# Substitutions in a minibinder against a Rieske protein

Our target was the Rieske (2Fe-2S) protein from an Actinomycetota bacterium.

Target sequence: MPTHRVPGFTAPAPGDLTTVDVAGRKLAVTVEDGQAYAFDDACTHMRCSLSGGEVEDGAVICPCHFAAFDLATGAVRSGPAEEPLRCYRAQLADGTLVLEVPE

Starting minibinder: SRERKLALAVRIFGKQPRRRQEELLDLHGRYLRFLETGDESLVTADERSAVESNFSPEGVREFYARASAVYERNR

This is the structural model for those sequences.
């Protein structure tokens, strides 16, 4: 699995998300309790941008119809989405976001 | 809880661009009129399912009221 480094990464405020473009993919990224989480930015319901939503109680909530996905696993916690998010291993190392993204 | 979900939805609503806010108010407003009139042409099946995934009828009314207040405050 290729490792991608995003130096100078500014973590979003707690509960917020930002995006990165890595390996031709647009990913949403959030930081919860010092842990980075990365997943596809497109909601599995209607492909709305999850980075416009919010993180609450270990879930990301889509801004279009409020579908909720578990941050750690991408599992659907509440609809209308029916398919899980694809999640990618992410970690912060000295101001660098380190991602494992297939190509 | 019900109140926590409503507060979260309203908070997310407030962060959206104005065009997205208008789309959300339009959707939920049409759903409320569907409930009042029974006119199925007001919402598609997909739109109805999306709304009902999140809210009871009472929840939609409350979301619509709170979201409308946020929208009007930012005129």
């Amino acid at each position: 699995m290729p490792t991608h480094r995003v130096p100078g990464f500014t973590a979003p405020a707690p509960g917020d998300l930002t995006t990165v473009d890595v390996a031709g993919r647009k990913l949403a990224v959030t930081v919860e309790d010092g842990q980075a989480y990365a997943f596809d930015d497109a909601c599995t319901h209607m492909r709305c941008s999850l980075s416009g939503g919010e993180v609450e109680d270990g879930a990301v909530i889509c801004p279009c119809h409020f579908a909720a996905f578990d941050l750690a696993t991408g599992a659907v916690r509440s609809g209308p989405a029916e398919e899980p998010l694809r999640c990618y291993r992410a970690q912060l190392a000295d101001g660098t976001l380190v991602l494992e993204v297939p190509e | 809880s019900r109140e926590r979900k409503l507060a979260l939805a309203v908070r997310i609503f407030g962060k959206q661009p104005r065009r997205r806010q208008e789309e959300l108010l339009d959707l939920h407003g049409r759903y409320l009129r569907f409930l009042e009139t029974g006119d199925e042409s007001l919402v598609t099946a997909d739109e109805r399912s999306a709304v009902e995934s999140n809210f009871s009828p009472e929840g939609v009314r409350e979301f619509y009221a709170r979201a409308s207040a946020v929208y009007e405050r930012n005129r």

Every structure and binding outcome here was computed, not measured.

## Ile12Ala

We began with Ile12Ala in the binder's first helix, where isoleucine nestled against the target's Glu54, Ile61, Pro63 and Phe66. Following this substitution, predicted binding was far worse than for the parent, our starting design. No reliable complex emerged, probably because alanine was too small to fill that space.

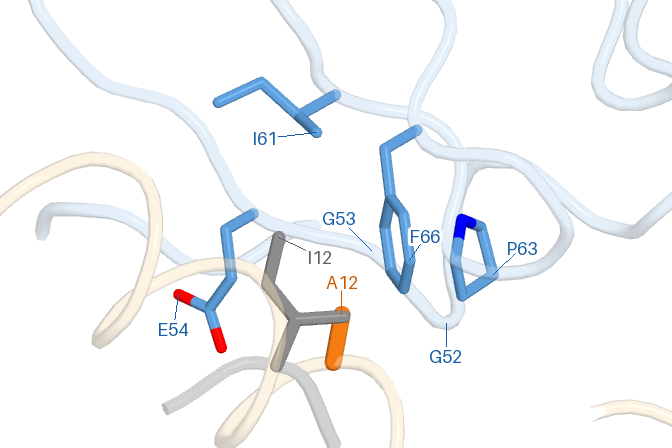
Ile12Ala, with the old side chain gray, the new one orange, and target residues including Glu54, Ile61, Pro63 and Phe66 blue. Dashes in these pictures mark polar contacts in a single prediction; a bond that most other predictions lack is treated as absent in the text.

## Arg4Asn/Arg11Gln/Gln16Met

In helix 1, Arg4 formed salt bridges with the target's Glu56 and Asp57, and Arg11 with Glu54 and Glu56. Gln16, in the following loop, hydrogen-bonded to the target's Gly52 backbone and touched Pro63. The predicted consequence of replacing all three was greatly weakened binding. The candidate could not be placed reliably. Lost charge pairing was a plausible cause, though no substitution was isolated.

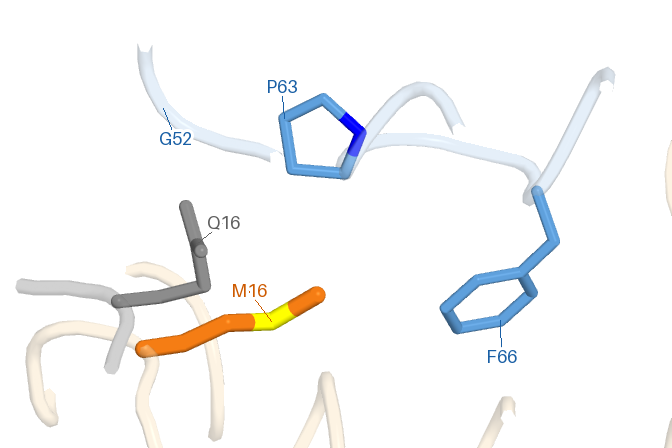
Gln16Met with the target's Gly52, Pro63 and Phe66.

## Phe63Asp

The binder's Phe63, in helix 4, leaned on the target's Phe66. Under Phe63Asp, modelled binding was far worse, with no dependable arrangement of the chains. A charge presumably suited this aromatic contact poorly.

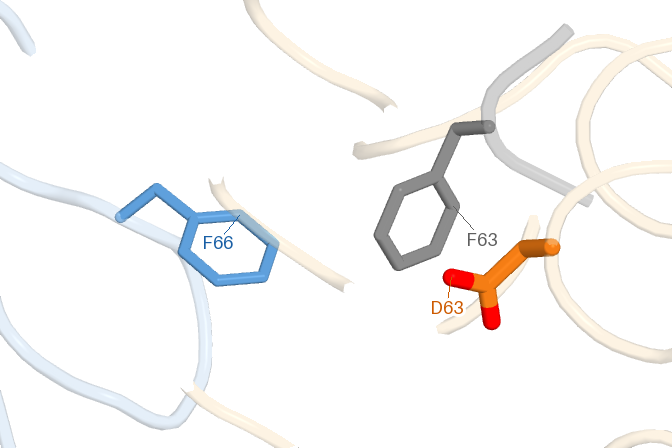
Phe63Asp with the target's Phe66.

## Arg20Phe/Ala50Val/Asn54Ser

Arg20 in helix 2 touched the target's Cys64. In helix 3, Ala50 met the target's His65 and Pro80, while Asn54 hydrogen-bonded to the His65 backbone and touched Phe66. This candidate was predicted to bind less strongly than the parent. Those contacts survived except the one between position 54 and Phe66, a possible cause, although any of the substitutions could have contributed.

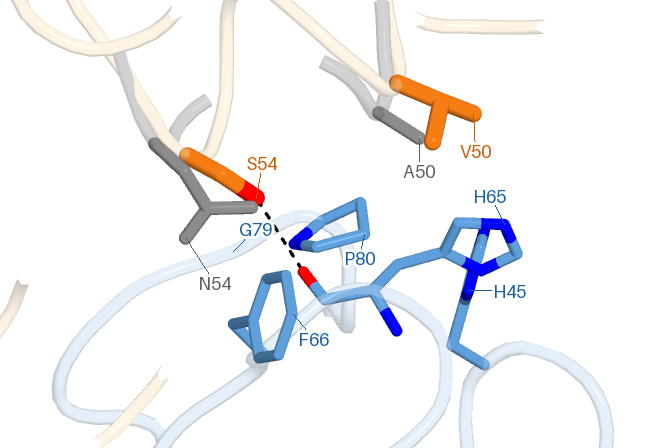
Asn54Ser and Ala50Val with target residues including His65, Phe66 and Pro80.

## Ser49Arg

Ser49, in helix 3, had no lasting contact with the target. Following Ser49Arg, the target was expected to be bound far better, and this candidate became the parent. Arginine hydrogen-bonded to the target's Pro80 backbone and paired with Glu82, while the binder's Asp46 gained a hydrogen bond to the target's His45. The longer side chain apparently extended the interface.

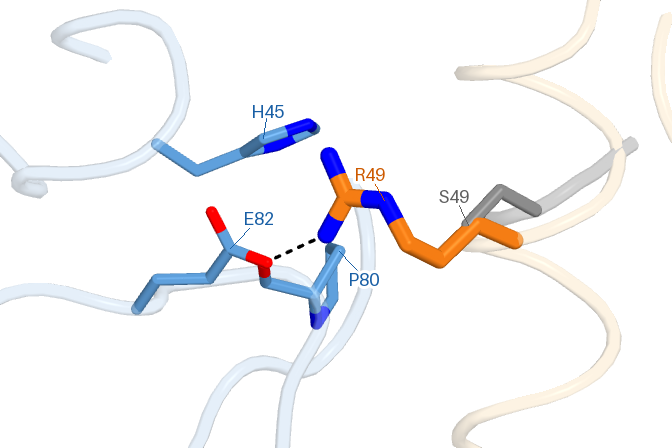
Ser49Arg with the target's His45, Pro80 and Glu82.

## Gln16Leu

Back in the binder's loop, Gln16 held the target's Gly52 backbone and rested on Pro63. The computed consequence of Gln16Leu was weakened binding. Leucine only grazed Pro63, and the binder's Leu8, Arg20 and Phe55 each lost a contact. The amide's hydrogen bond, which leucine cannot make, may have helped seat the binder.

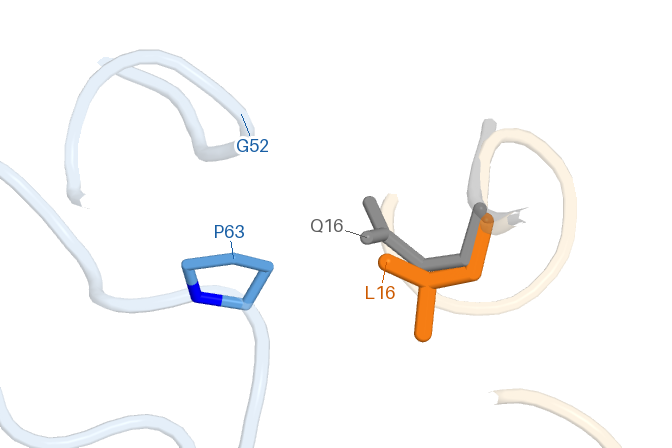
Gln16Leu with the target's Gly52 and Pro63.

## Ala9Asn

Ala9, in helix 1, lay against the target's Phe66. Under Ala9Asn, predicted binding was better, so it joined Ser49Arg in the parent. Asparagine kept that contact, and the binder's Asn54 gained a hydrogen bond to the target's Gly79 backbone. However, the binder's Lys5 and Arg49 lost their respective links to the target's Ser78 and Glu82. A small shift in seating may have been favorable overall.

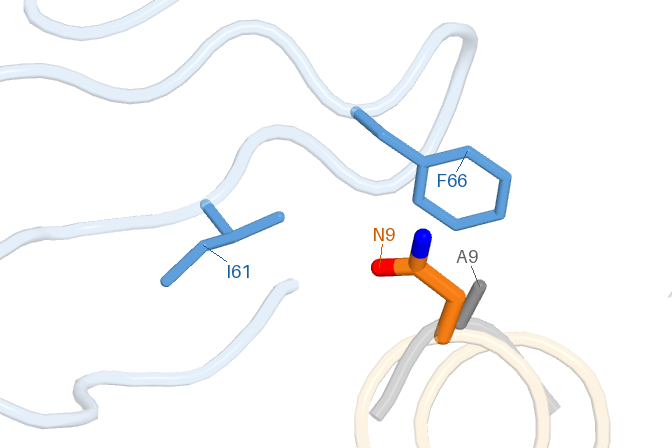
Ala9Asn with the target's Ile61 and Phe66.

## Arg11Tyr/Arg20Met/Phe55Met

The binder's Arg11 paired with the target's Glu54 and Glu56, while Arg20 and the loop residue Phe55 touched the target's Cys64 and Phe66, respectively. This candidate was predicted to bind much less strongly. All three new side chains made contact, but position 11 lost its salt bridges and the binder's Asp46 its hydrogen bond. Removing a positive charge beside two glutamates was a likely contributor, though untested alone.

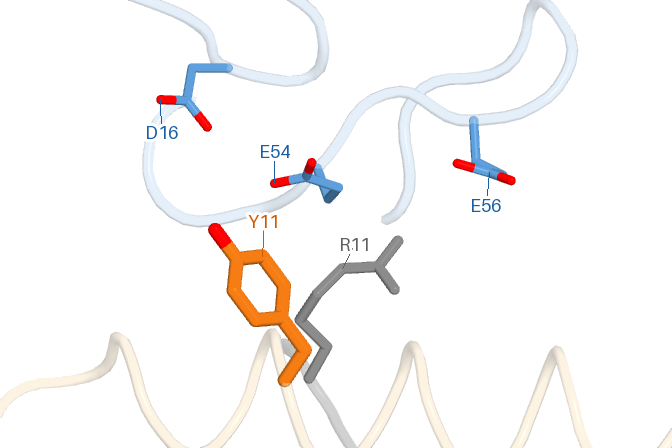
Arg11Tyr with the target's Asp16, Glu54 and Glu56.

## Arg48Leu

Arg48, in helix 3, made no regular contact with the target. Following Arg48Leu, modelled binding was far worse than the parent's. Leucine did not engage the target either, yet the binder's Asp46 and Asn54 lost their hydrogen bonds to it. That suggested an indirect effect on the helix.

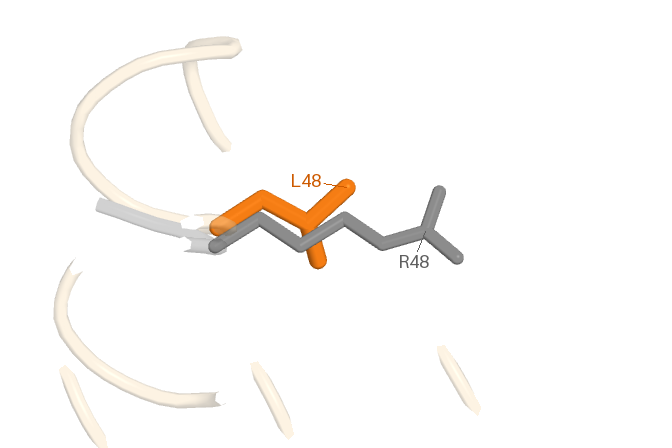
Arg48Leu, with no target residue close enough to draw.

## Phe34Tyr

Phe34, in helix 2, lay outside the contact surface. The predicted consequence of Phe34Tyr was roughly preserved binding, and the parent stayed unchanged. Tyrosine also found no partner on the target, so its hydroxyl probably mattered little.

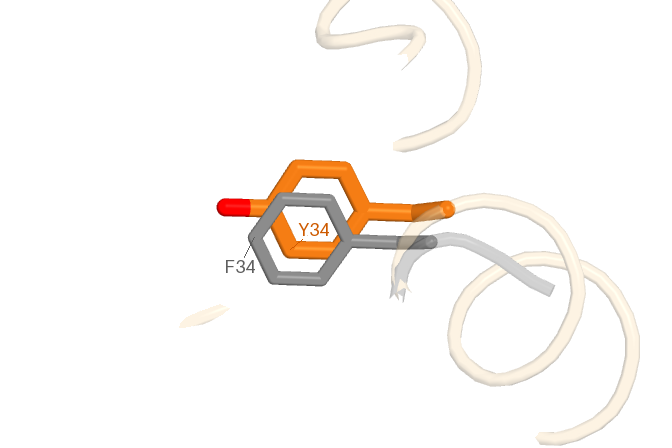
Phe34Tyr, with no target residue within drawing range.

## Val60Thr

Val60, in helix 4, had no consistent partner on the target. Under Val60Thr, computed binding was worse. Threonine found none either, but the binder's Asn54 lost its hydrogen bonds, and Phe55 left the target's Phe66. Added polarity may have disturbed the binder's own packing.

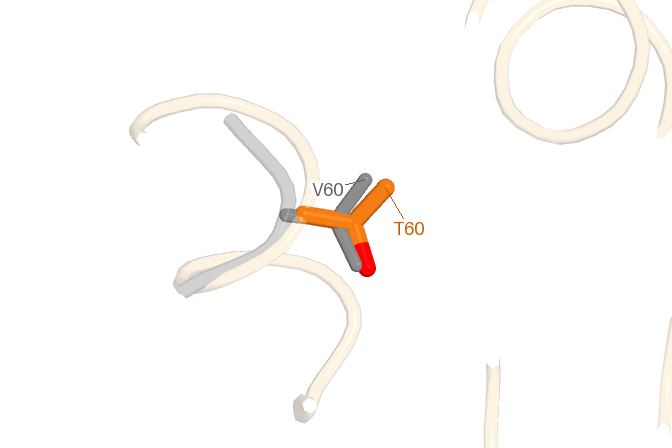
Val60Thr, with no target residue near enough to show.

## Lys15Tyr

Lys15, in helix 1, formed salt bridges with the target's Asp16 and Glu54 and hydrogen-bonded to its Gly53 backbone. The Lys15Tyr candidate was expected to bind far less strongly. It had no trustworthy bound structure, plausibly because a neutral ring could not satisfy those acidic groups.

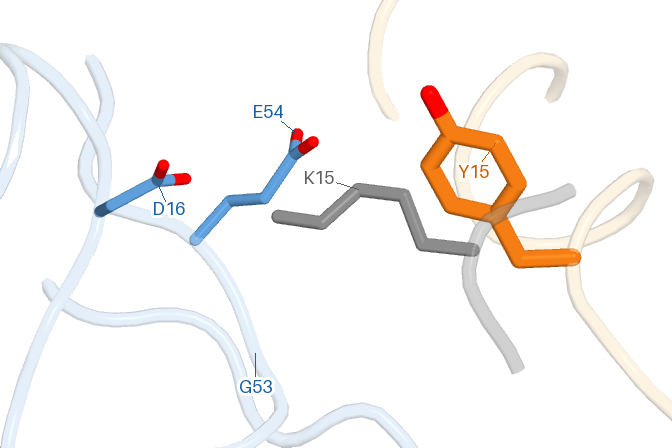
Lys15Tyr with the target's Asp16, Gly53 and Glu54.

## Lys15Arg

What about arginine in place of that lysine, facing the target's Asp16, Gly53 and Glu54? Following Lys15Arg, predicted binding was far worse. The salt bridges survived, but the Gly53 hydrogen bond vanished, as did those from the binder's Asp46 and Asn54. Charge alone seemed insufficient, and the bulkier tip may have displaced the binder.

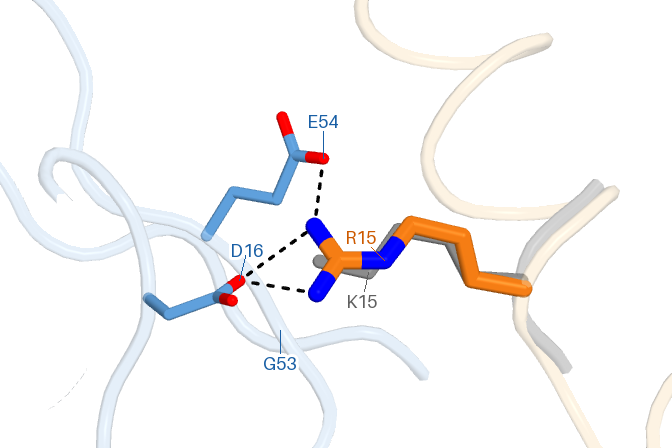
Lys15Arg with the target's Asp16, Gly53 and Glu54.

## Arg4Asn/Arg20Phe/Arg49Asn

These binder arginines engaged, in order, the target's Glu56 and Asp57, its Cys64, and its Pro80 backbone. The modelled consequence of replacing them was sharply weakened binding. Asn4 lost contact, Asn49 only brushed the target's Pro80, and the binder's Asp46 lost its hydrogen bond. Phe20 reached the target's Pro63 and Cys64, but that packing apparently could not offset the polar losses.

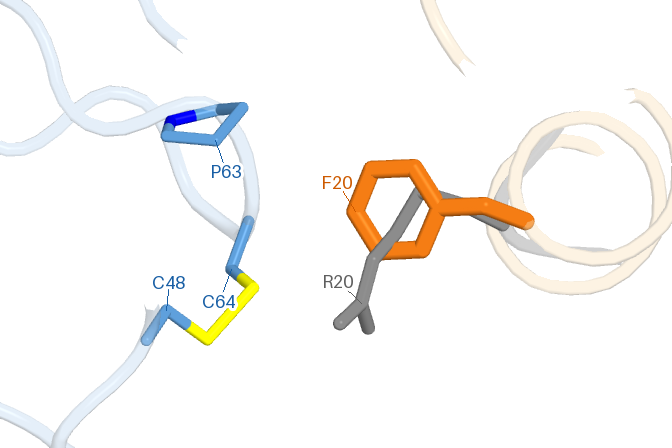
Arg20Phe with the target's Cys48, Pro63 and Cys64.

## Asn9Gln

The parent's Asn9 rested on the target's Phe66. The Asn9Gln candidate was predicted to bind about as strongly, so asparagine stayed. Glutamine kept the contact, and the binder's Asn54 gained a hydrogen bond to the target's Ser78 without evident benefit. Either amide seemed to fit.

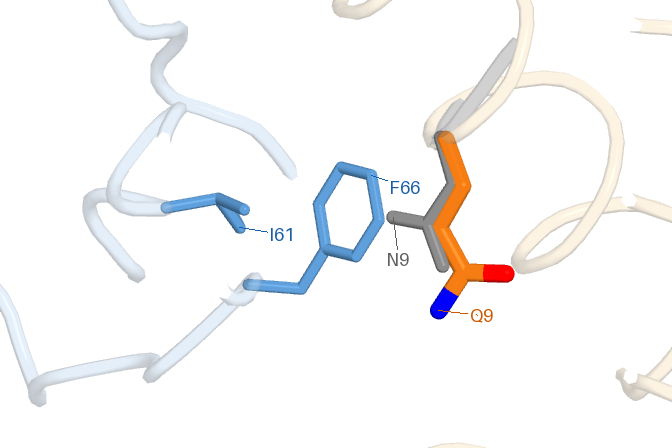
Asn9Gln with the target's Ile61 and Phe66.

## Arg20Gln/Arg48Leu/Ser56Asp

Of these binder residues, Arg20 touched the target's Cys64, while Arg48 and the loop residue Ser56 had no stable target contacts. Under the combined substitutions, predicted binding was better, and all three entered the parent. Gln20 only skimmed Cys64, and the other two remained unengaged. The binder's Asn54 and Phe55 lost their respective contacts with the target's Gly79 and Phe66. The contacts did not explain the gain. Remember that Arg48Leu alone fared far worse, so its companions apparently compensated.

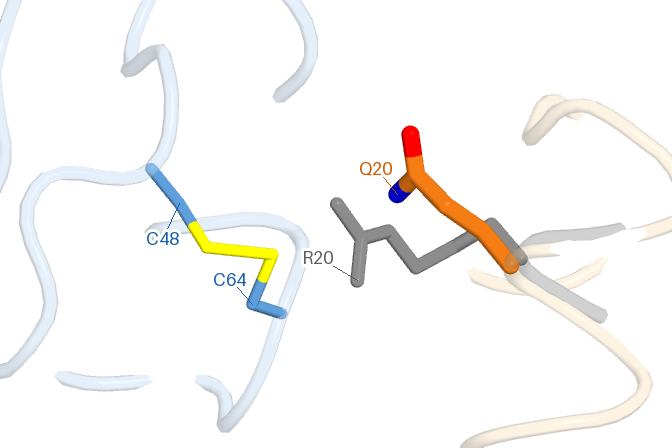
Arg20Gln with the target's Cys48 and Cys64.

## Ala50Leu

Ala50, in helix 3, sat against the target's His65 and Pro80. Following Ala50Leu, the target was expected to be bound far worse than by the parent. Leucine additionally reached the target's His45, and the binder's Leu8 met the target's Glu54, but the binder's Asp46 and Asn54 lost their hydrogen bonds. The extra bulk probably pushed those polar partners apart.

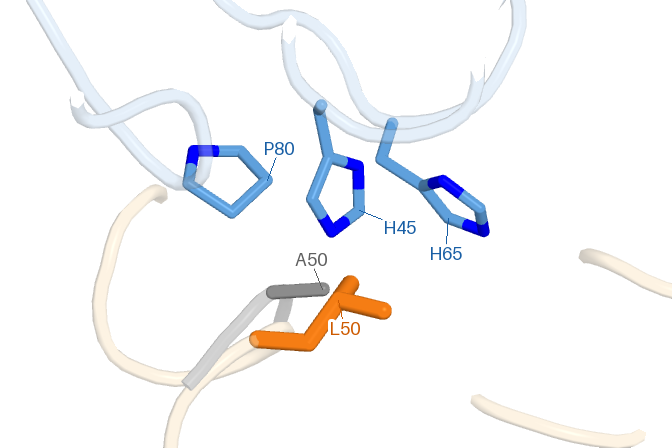
Ala50Leu with the target's His45, His65 and Pro80.

## Ala9Asn/Arg20Gln/Arg48Leu/Ser49Arg/Ser56Asp

The best design carried these five substitutions. Its interface was confidently modelled, and its predicted binding was far better than at the start.

Final sequence: SRERKLALNVRIFGKQPRRQQEELLDLHGRYLRFLETGDESLVTADELRAVESNFDPEGVREFYARASAVYERNR

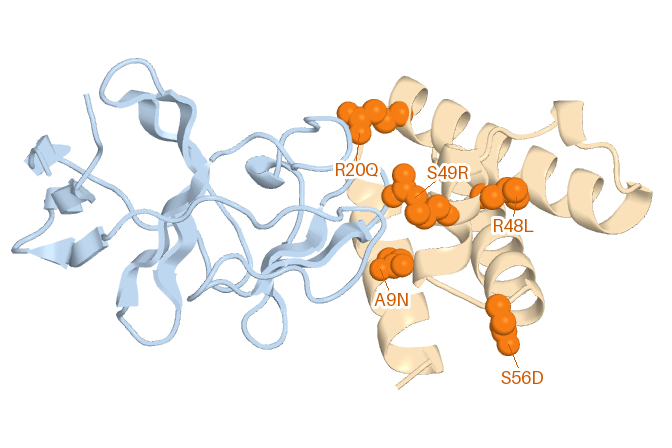
The final complex, with the target pale blue, the binder pale orange, and side chains differing from the start as orange spheres.

So what did this target want? The predictions favored positive charges along helix 1, facing the target's Asp16, Glu54, Glu56 and Asp57. That meant lysine specifically at position 15, and probably arginines at 4 and 11, which were changed only in groups. Around the target's Phe66, they favored the binder's hydrophobic Ile12 and Phe63, with an amide at position 9.

They also favored hydrogen bonds from the binder's Gln16, Arg49 and Asn54 to the target's backbone, and from Asp46 to the target's His45. They argued against shrinking binder position 12, charging 63, or putting leucine at 16 or 50, and against assuming that positions without target contacts, such as 48 and 60, were free to change.